Interviewer: The target is an IS200/IS605 family transposase from a Planctomycetota bacterium, perhaps one domain of it. What surface does the nanobody cover?

Designer: A patch where helices lie beside a strand. The binder's third loop, CDR3, does most of the covering, and CDR1 and CDR2 reach one side.

Interviewer: Here are the two chains, each numbered sequentially from its first residue.
Target: MAHTYTRILIHMVFATIERSPLIHAELKPSLHAYMAGTVRNLGPHLYALNGVDDHCHLILDLPPKLALADFANQLKASTTKWVKKEHGADFGWQRGYGAFSMNQESLSRAVRYVETQEEHHKQTTFRDELESFVRLHGMEADPEFIDGEWKRA
Starting nanobody: EVQLVESGGGLVQPGGSLRLSCAASGRTDRIYYMAWFRQAPGQEREFVAGINLLFGSTLYADSVRGRFTNSRDNSKNTLYLQMNSLRAEDTAVYYCAAADVYVGGSLPYPGIYLYWGQGTLVTVSS
Which residues meet?

Designer: On the target, one helical stretch runs from K28 to R40, another from V111 to E118, and the strand from H45 to N50. The binder's Y102 pairs backbone to backbone with the target's Y47 and L49. Its V103 sits against H32, A36 and L49, and its Y32 hydrogen-bonds to E115. Every structure and every verdict on binding here is computed; nobody has measured any of it, so real binding remains unknown.

Interviewer: Take the Y32K, L107K mutant. Compared with the best design so far, here the start, is binding improved?

Designer: Y32, in CDR1, hydrogen-bonds to E115 and lies against it. L107, in CDR3, has no steady contact. No, predicted binding declines sharply, and the start stays the best design so far. The model can't place this mutant reliably. A positive lysine near the acidic E115 sounds reasonable, so the contacts don't explain the loss.

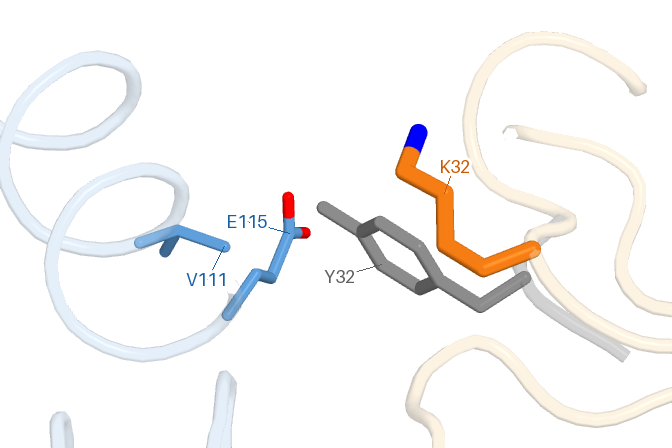
Y32K, with the old side chain in gray, the new one in orange and the target's V111 and E115 in blue, laid onto the earlier design's pose. Dashes in these pictures mark polar contacts in a single prediction; the discussion ignores those that don't recur across predictions.

Interviewer: N52S with I112L: keep or toss, binding-wise?

Designer: N52, in CDR2, touches nothing steadily, while I112, in CDR3, packs against the target's A33. Either; predicted binding is about the same, and the best design so far is unchanged. S52 just grazes E115, and L112 trades its A33 contact for a backbone hydrogen bond to R40. F55 gains contact with R112 and E115, but Y32 loses its hydrogen bond to E115. Gains and losses probably offset each other.

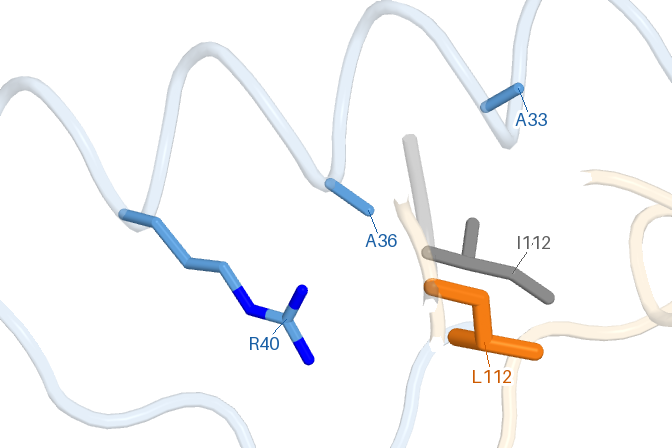
I112L beside the target's A33, A36 and R40.

Interviewer: Rate Y102A plus P108Y as a modification to the binder's binding.

Designer: Both are in CDR3. Besides its backbone pairing, Y102 packs on A48, N50 and E115; P108 has no steady contact. Beneficial, most likely: the mutant is predicted to bind better and becomes the best design so far. A102 keeps the backbone bonds to Y47 and L49 and still touches A48, while Y108 brushes P29. Elsewhere, R30 gains a hydrogen bond to H45, and Y33 takes over from Y32 in bonding to E115. The large ring at 102 seems dispensable, though the two mutations can't be credited separately.

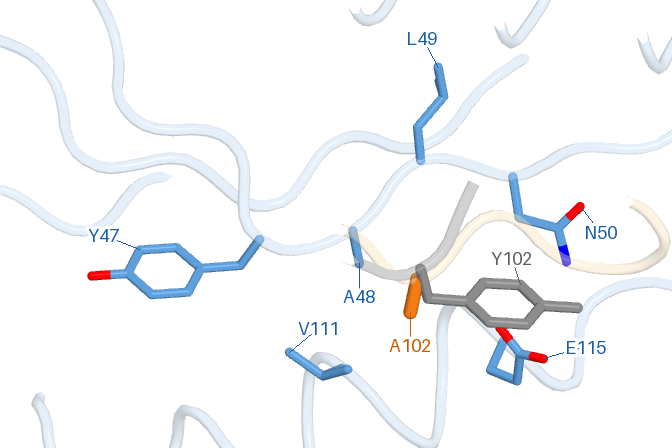
Y102A beside the target's Y47, A48, L49, N50, V111 and E115.

Interviewer: Next, Y33N, F55E and G104Q together. Does this mutant improve on the best design so far?

Designer: Y33 hydrogen-bonds to E115, F55 packs on E115 and T116, and G104 lightly touches K28, L49, N50 and E115. No, binding is predicted to be far worse, so all three mutations are dropped. No dependable placement emerges. One likely contributor is F55E, which puts a negative charge near the target's negative E115, but the three aren't separated.

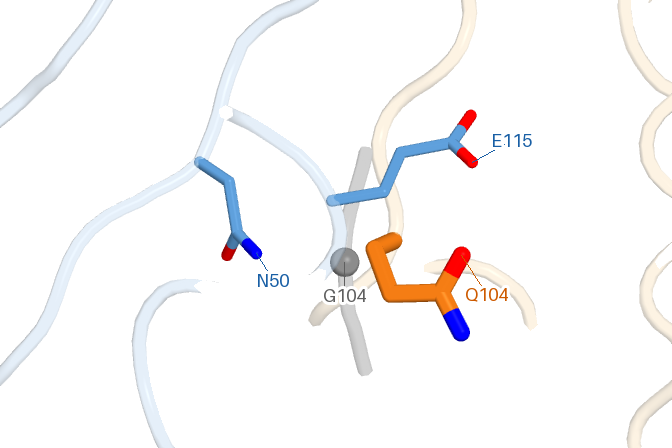
G104Q beside the target's N50 and E115.

Interviewer: N52G, G104S and G111S: keep or toss?

Designer: In the best design so far, N52 hydrogen-bonds to E115. G104 makes the same light contacts as before, and G111 skims A33. Toss; the prediction is much weaker binding, and the previous best stands. Again the model finds no trustworthy pose. Glycine at 52 has no side chain to bond with E115, which may be part of the problem.

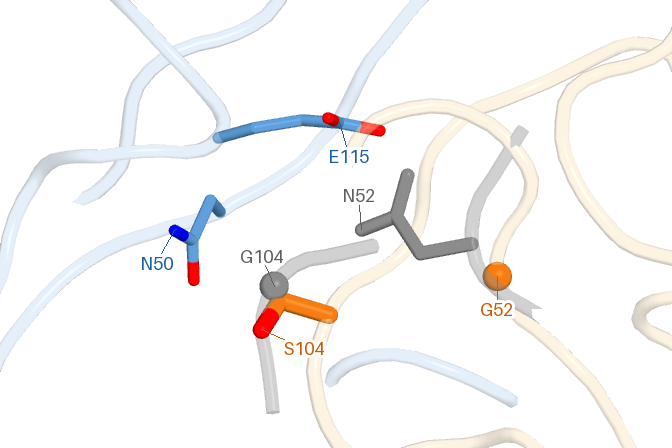
N52G and G104S beside the target's N50 and E115.

Interviewer: Y32K and L107K return, now with G105T. How do you rate that?

Designer: Y32 now packs on V111, while G105 and L107 have no steady contacts. Beneficial, most likely, and by a large margin: this mutant becomes the best design so far. K32 hydrogen-bonds to H45 and packs on H45 and Y47. T105 hydrogen-bonds to K28 and E118 through its side chain, and to E118 through its backbone too. K107 lightly meets E115. In exchange, R30 loses its bond to H45 and Y33 its contacts with E115. Threonine's polar side chain probably helps, but the earlier lysine pair was tried on a different background, so G105T can't take sole credit.

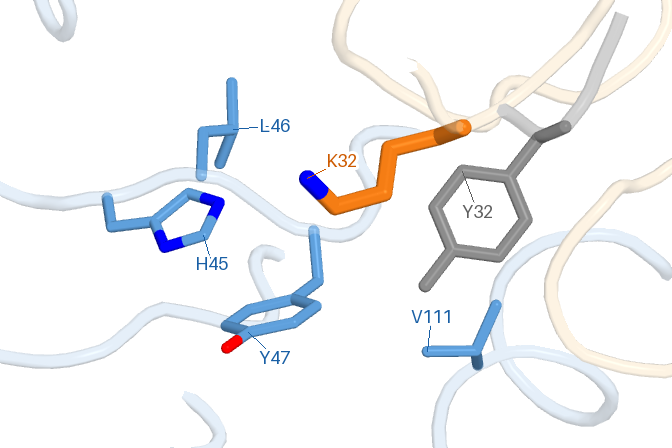
Y32K beside the target's H45, L46, Y47 and V111.

Interviewer: Does the F55N, V101P, V103F mutant bind better than that?

Designer: F55 packs on V111 and R112, V101 on L46, A48 and L49, and V103 on L49. No, predicted binding falls a long way, and the best design so far holds. The modelled complex is too uncertain to read new contacts from. F55N replaces a greasy ring with a small polar group beside V111, a plausible cost, though the other two mutations may matter as much.

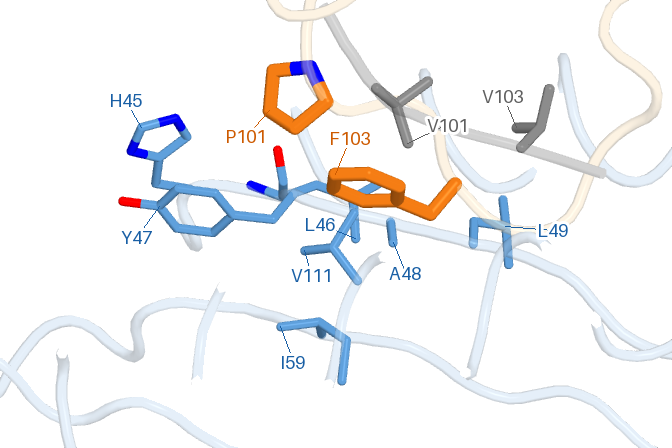
V101P and V103F laid onto the earlier design's pose, beside the target's H45, L46, Y47, A48, L49, I59 and V111.

Interviewer: T105G with S106V: keep or toss?

Designer: T105 holds K28 and E118 by hydrogen bonds. S106 hydrogen-bonds to H32 and packs on P29 and H32. Toss; binding is predicted to be far worse, and neither mutation is carried forward. The interface can't be modelled with confidence. Both replacements remove a side-chain hydroxyl that was hydrogen-bonding, which likely hurts.

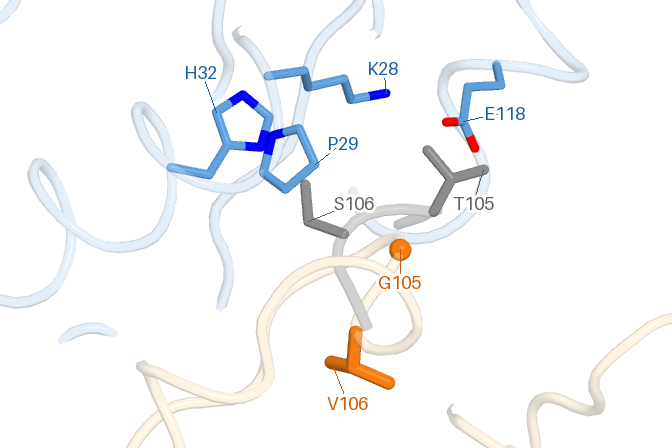
T105G and S106V beside the target's K28, P29, H32 and E118.

Interviewer: Rate S106L plus I112V.

Designer: S106 has the contacts just described, and I112 packs on H32 and A33. Harmful, most likely, and severely so; the best design so far remains. The prediction offers no firm pose. Leucine can't replace serine's hydrogen bond to H32, a reasonable suspect, but I112V came along with it.

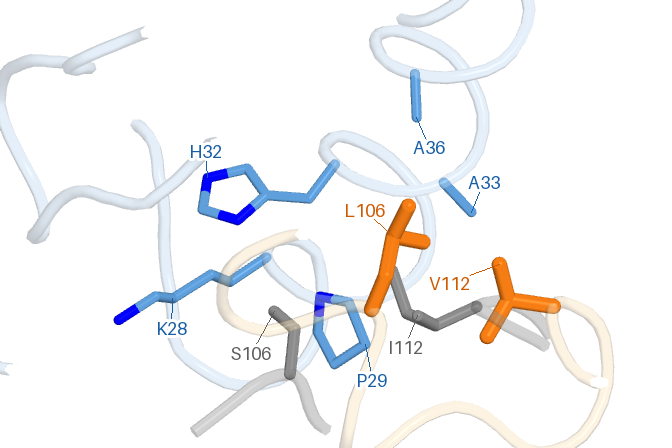
S106L and I112V beside the target's K28, P29, H32, A33 and A36.

Interviewer: Could V101I and A102P improve the best design so far?

Designer: V101 packs on L46, A48 and L49. A102 pairs its backbone with Y47 and L49 and packs on A48 and E115. No, a large decline is predicted, and both mutations are left out. The model doesn't commit to a binding arrangement. Proline restricts backbone hydrogen bonding, so A102P probably disturbs the strand pairing, although V101I isn't ruled out.

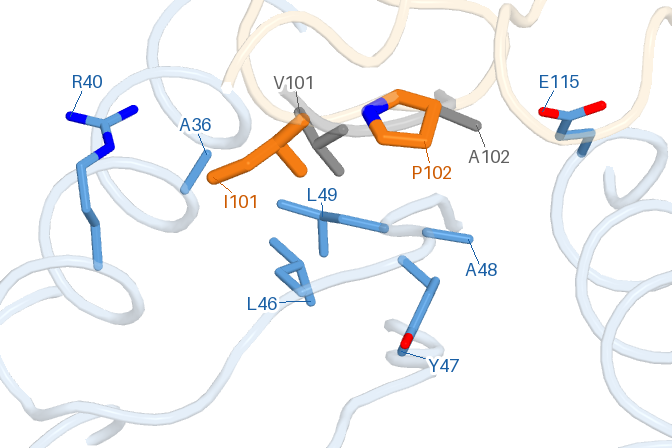
V101I and A102P beside the target's A36, R40, L46, Y47, A48, L49 and E115.

Interviewer: L54I, Y109N and L114F: keep or toss?

Designer: L54, in CDR2, packs on the target's S108 and V111. In CDR3, Y109 packs on P29, S30 and A33, and L114 on R40. Keep; binding is predicted to improve, and all three join the best design so far. I54 packs on V111, R112 and E115, with a backbone hydrogen bond to R112. N109's side chain bonds to the backbone of P29, and F114 covers A36 as well as R40. Y33 regains its bond to E115, while K32 leaves H45 and Y47 for V111. The larger ring at 114 may add useful contact, but the gain belongs to the set.

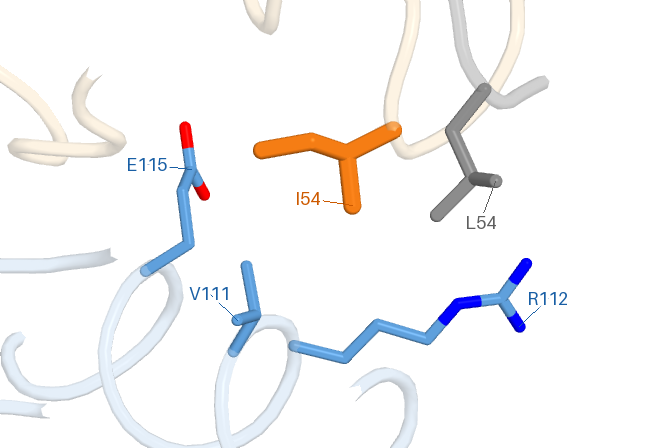
L54I, with the old binder laid onto the new pose, beside the target's V111, R112 and E115.

Interviewer: How would you rate A102I with V103L?

Designer: A102 still provides the backbone pairing, and V103 packs on L49. Harmful, most likely, by a wide margin; the best design so far is kept. Yet I102 retains the backbone bonds and adds contact with V111, and L103 still meets L49. Y33 does lose its bond to E115, but K32 regains H45. These contacts don't account for so large a drop. Extra bulk in a close-fitting stretch is only a possibility.

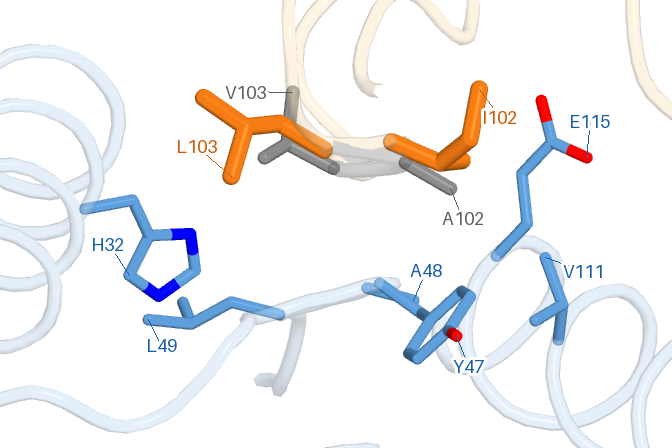
A102I and V103L beside the target's H32, Y47, A48, L49, V111 and E115.

Interviewer: T105G again, this time with I112L. Is binding improved?

Designer: T105 bonds to K28 and E118, and I112 packs on A33. No, binding is predicted to be far worse, so T105 and I112 stay. G105 only grazes E118, and L112 only skims A33. Losing threonine's hydrogen bonds is the likelier cause, since I112L looked neutral in its earlier pairing, but that was a different background.

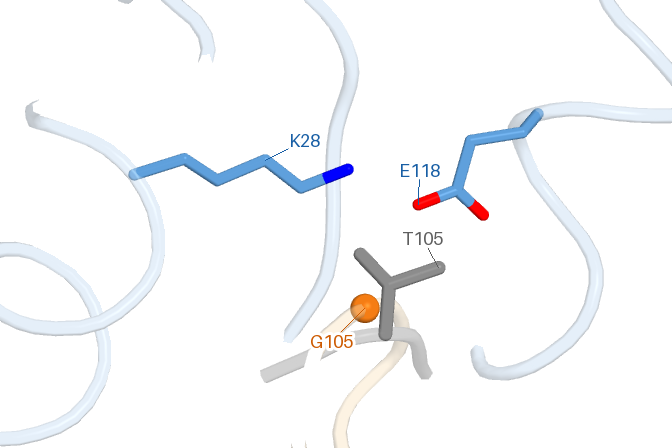
T105G beside the target's K28 and E118.

Interviewer: G104L with Y115W: keep or toss?

Designer: G104 lightly touches N50, E115 and E118, and Y115 brushes R40. Toss; predicted binding is much worse, and the best design so far is unchanged. L104 packs on H32, A36 and L49, but the whole binder shifts, and W115 finds no steady partner. Y33 also loses E115. The larger side chain at 104 probably doesn't fit the original arrangement.

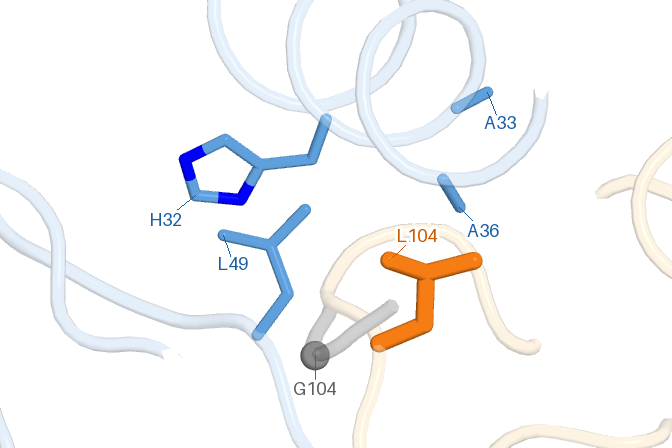
G104L, with the old binder laid onto the new pose, beside the target's H32, A33, A36 and L49.

Interviewer: Rate I54Q plus G104V.

Designer: I54 packs on V111, R112 and E115, and G104 makes only light contacts. Harmful, most likely, and strongly; neither is adopted. V104 gains a backbone pairing with L49 and packs on N50 and E115, but Q54 merely grazes E115, and Y33 loses its bond there. Swapping greasy isoleucine for polar glutamine probably costs packing on V111, though G104V may share the blame.

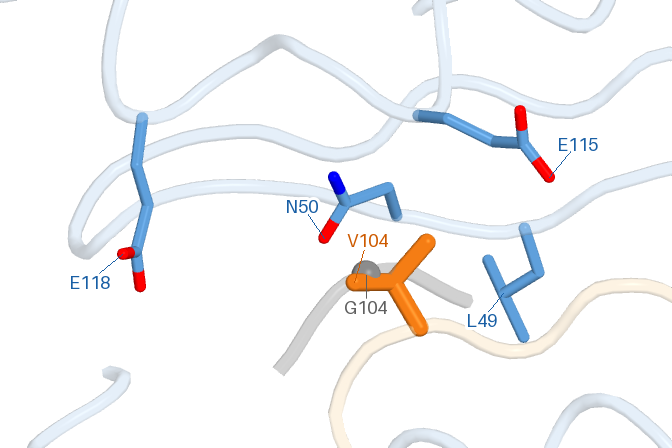
G104V beside the target's L49, N50, E115 and E118.

Interviewer: And R30I, T105K and F114S: better than the best design so far?

Designer: R30 hydrogen-bonds to H45 despite sitting near the like-charged R7. T105 bonds to K28 and E118, and F114 packs on A36 and R40. No, binding is predicted to be worse, and the mutations are set aside. I30 has no steady contact. K105 keeps its backbone bond to E118 but loses the side-chain bonds, and S114 bonds to R40 without covering A36. Losing threonine's side-chain bonds may contribute, but three mutations are mixed here.

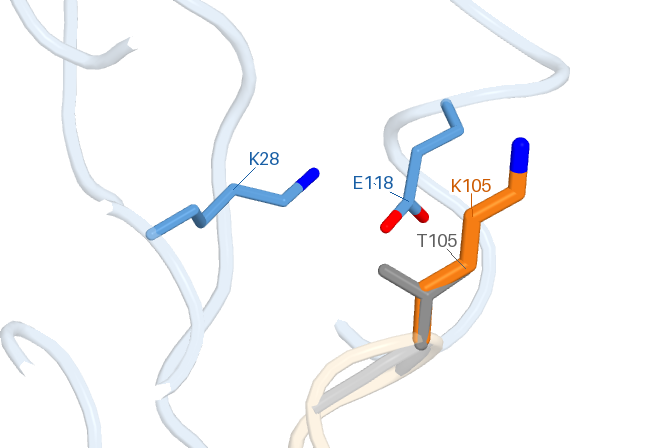
T105K beside the target's K28 and E118.

Interviewer: Which design stands at the end?

Designer: The one carrying Y32K, L54I, Y102A, G105T, L107K, P108Y, Y109N and L114F. It is predicted to bind far better than the start.
Final nanobody: EVQLVESGGGLVQPGGSLRLSCAASGRTDRIKYMAWFRQAPGQEREFVAGINLIFGSTLYADSVRGRFTNSRDNSKNTLYLQMNSLRAEDTAVYYCAAADVAVGTSKYNPGIYFYWGQGTLVTVSS

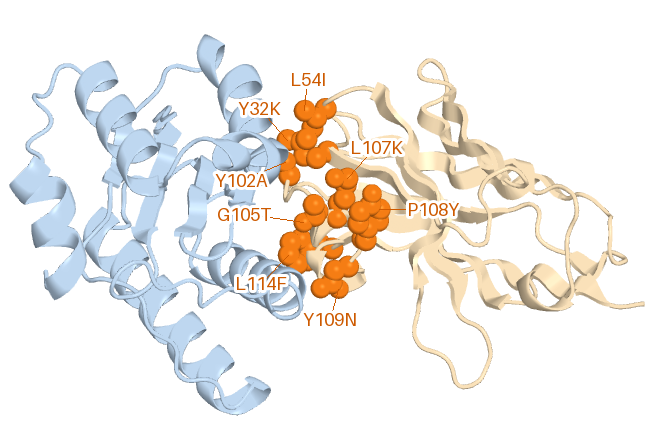
The whole final complex, with the target in pale blue, the binder in pale orange and the side chains that differ from the start as orange spheres.

Interviewer: So what does this target want from a binder?

Designer: The predictions favor a CDR3 that pairs with the target's strand and fits closely. At 102, a small alanine keeps the backbone bonds to Y47 and L49; proline and isoleucine both came with large losses. Valine is favored at 101 and 103, and glycine at 104, where all four larger replacements went badly, always in company.

Next to that, the helices favor small polar groups: threonine at 105 for K28 and E118, serine at 106 for H32, and asparagine at 109 for the backbone of P29. An aromatic ring at 114 suits A36 and R40.

Around V111, R112 and E115, the modelled interface uses greasy side chains at 54 and 55, with Y33 and N52 bonding to E115. K107 forms a salt bridge with E115, and D100 another with R40. Avoid negative charge at 55, and be wary of polar swaps at 54. Position 112 seems more tolerant: leucine looked neutral once, beside N52S. Most of these mutations were tested in groups, so single changes would be the way to firm up each lesson.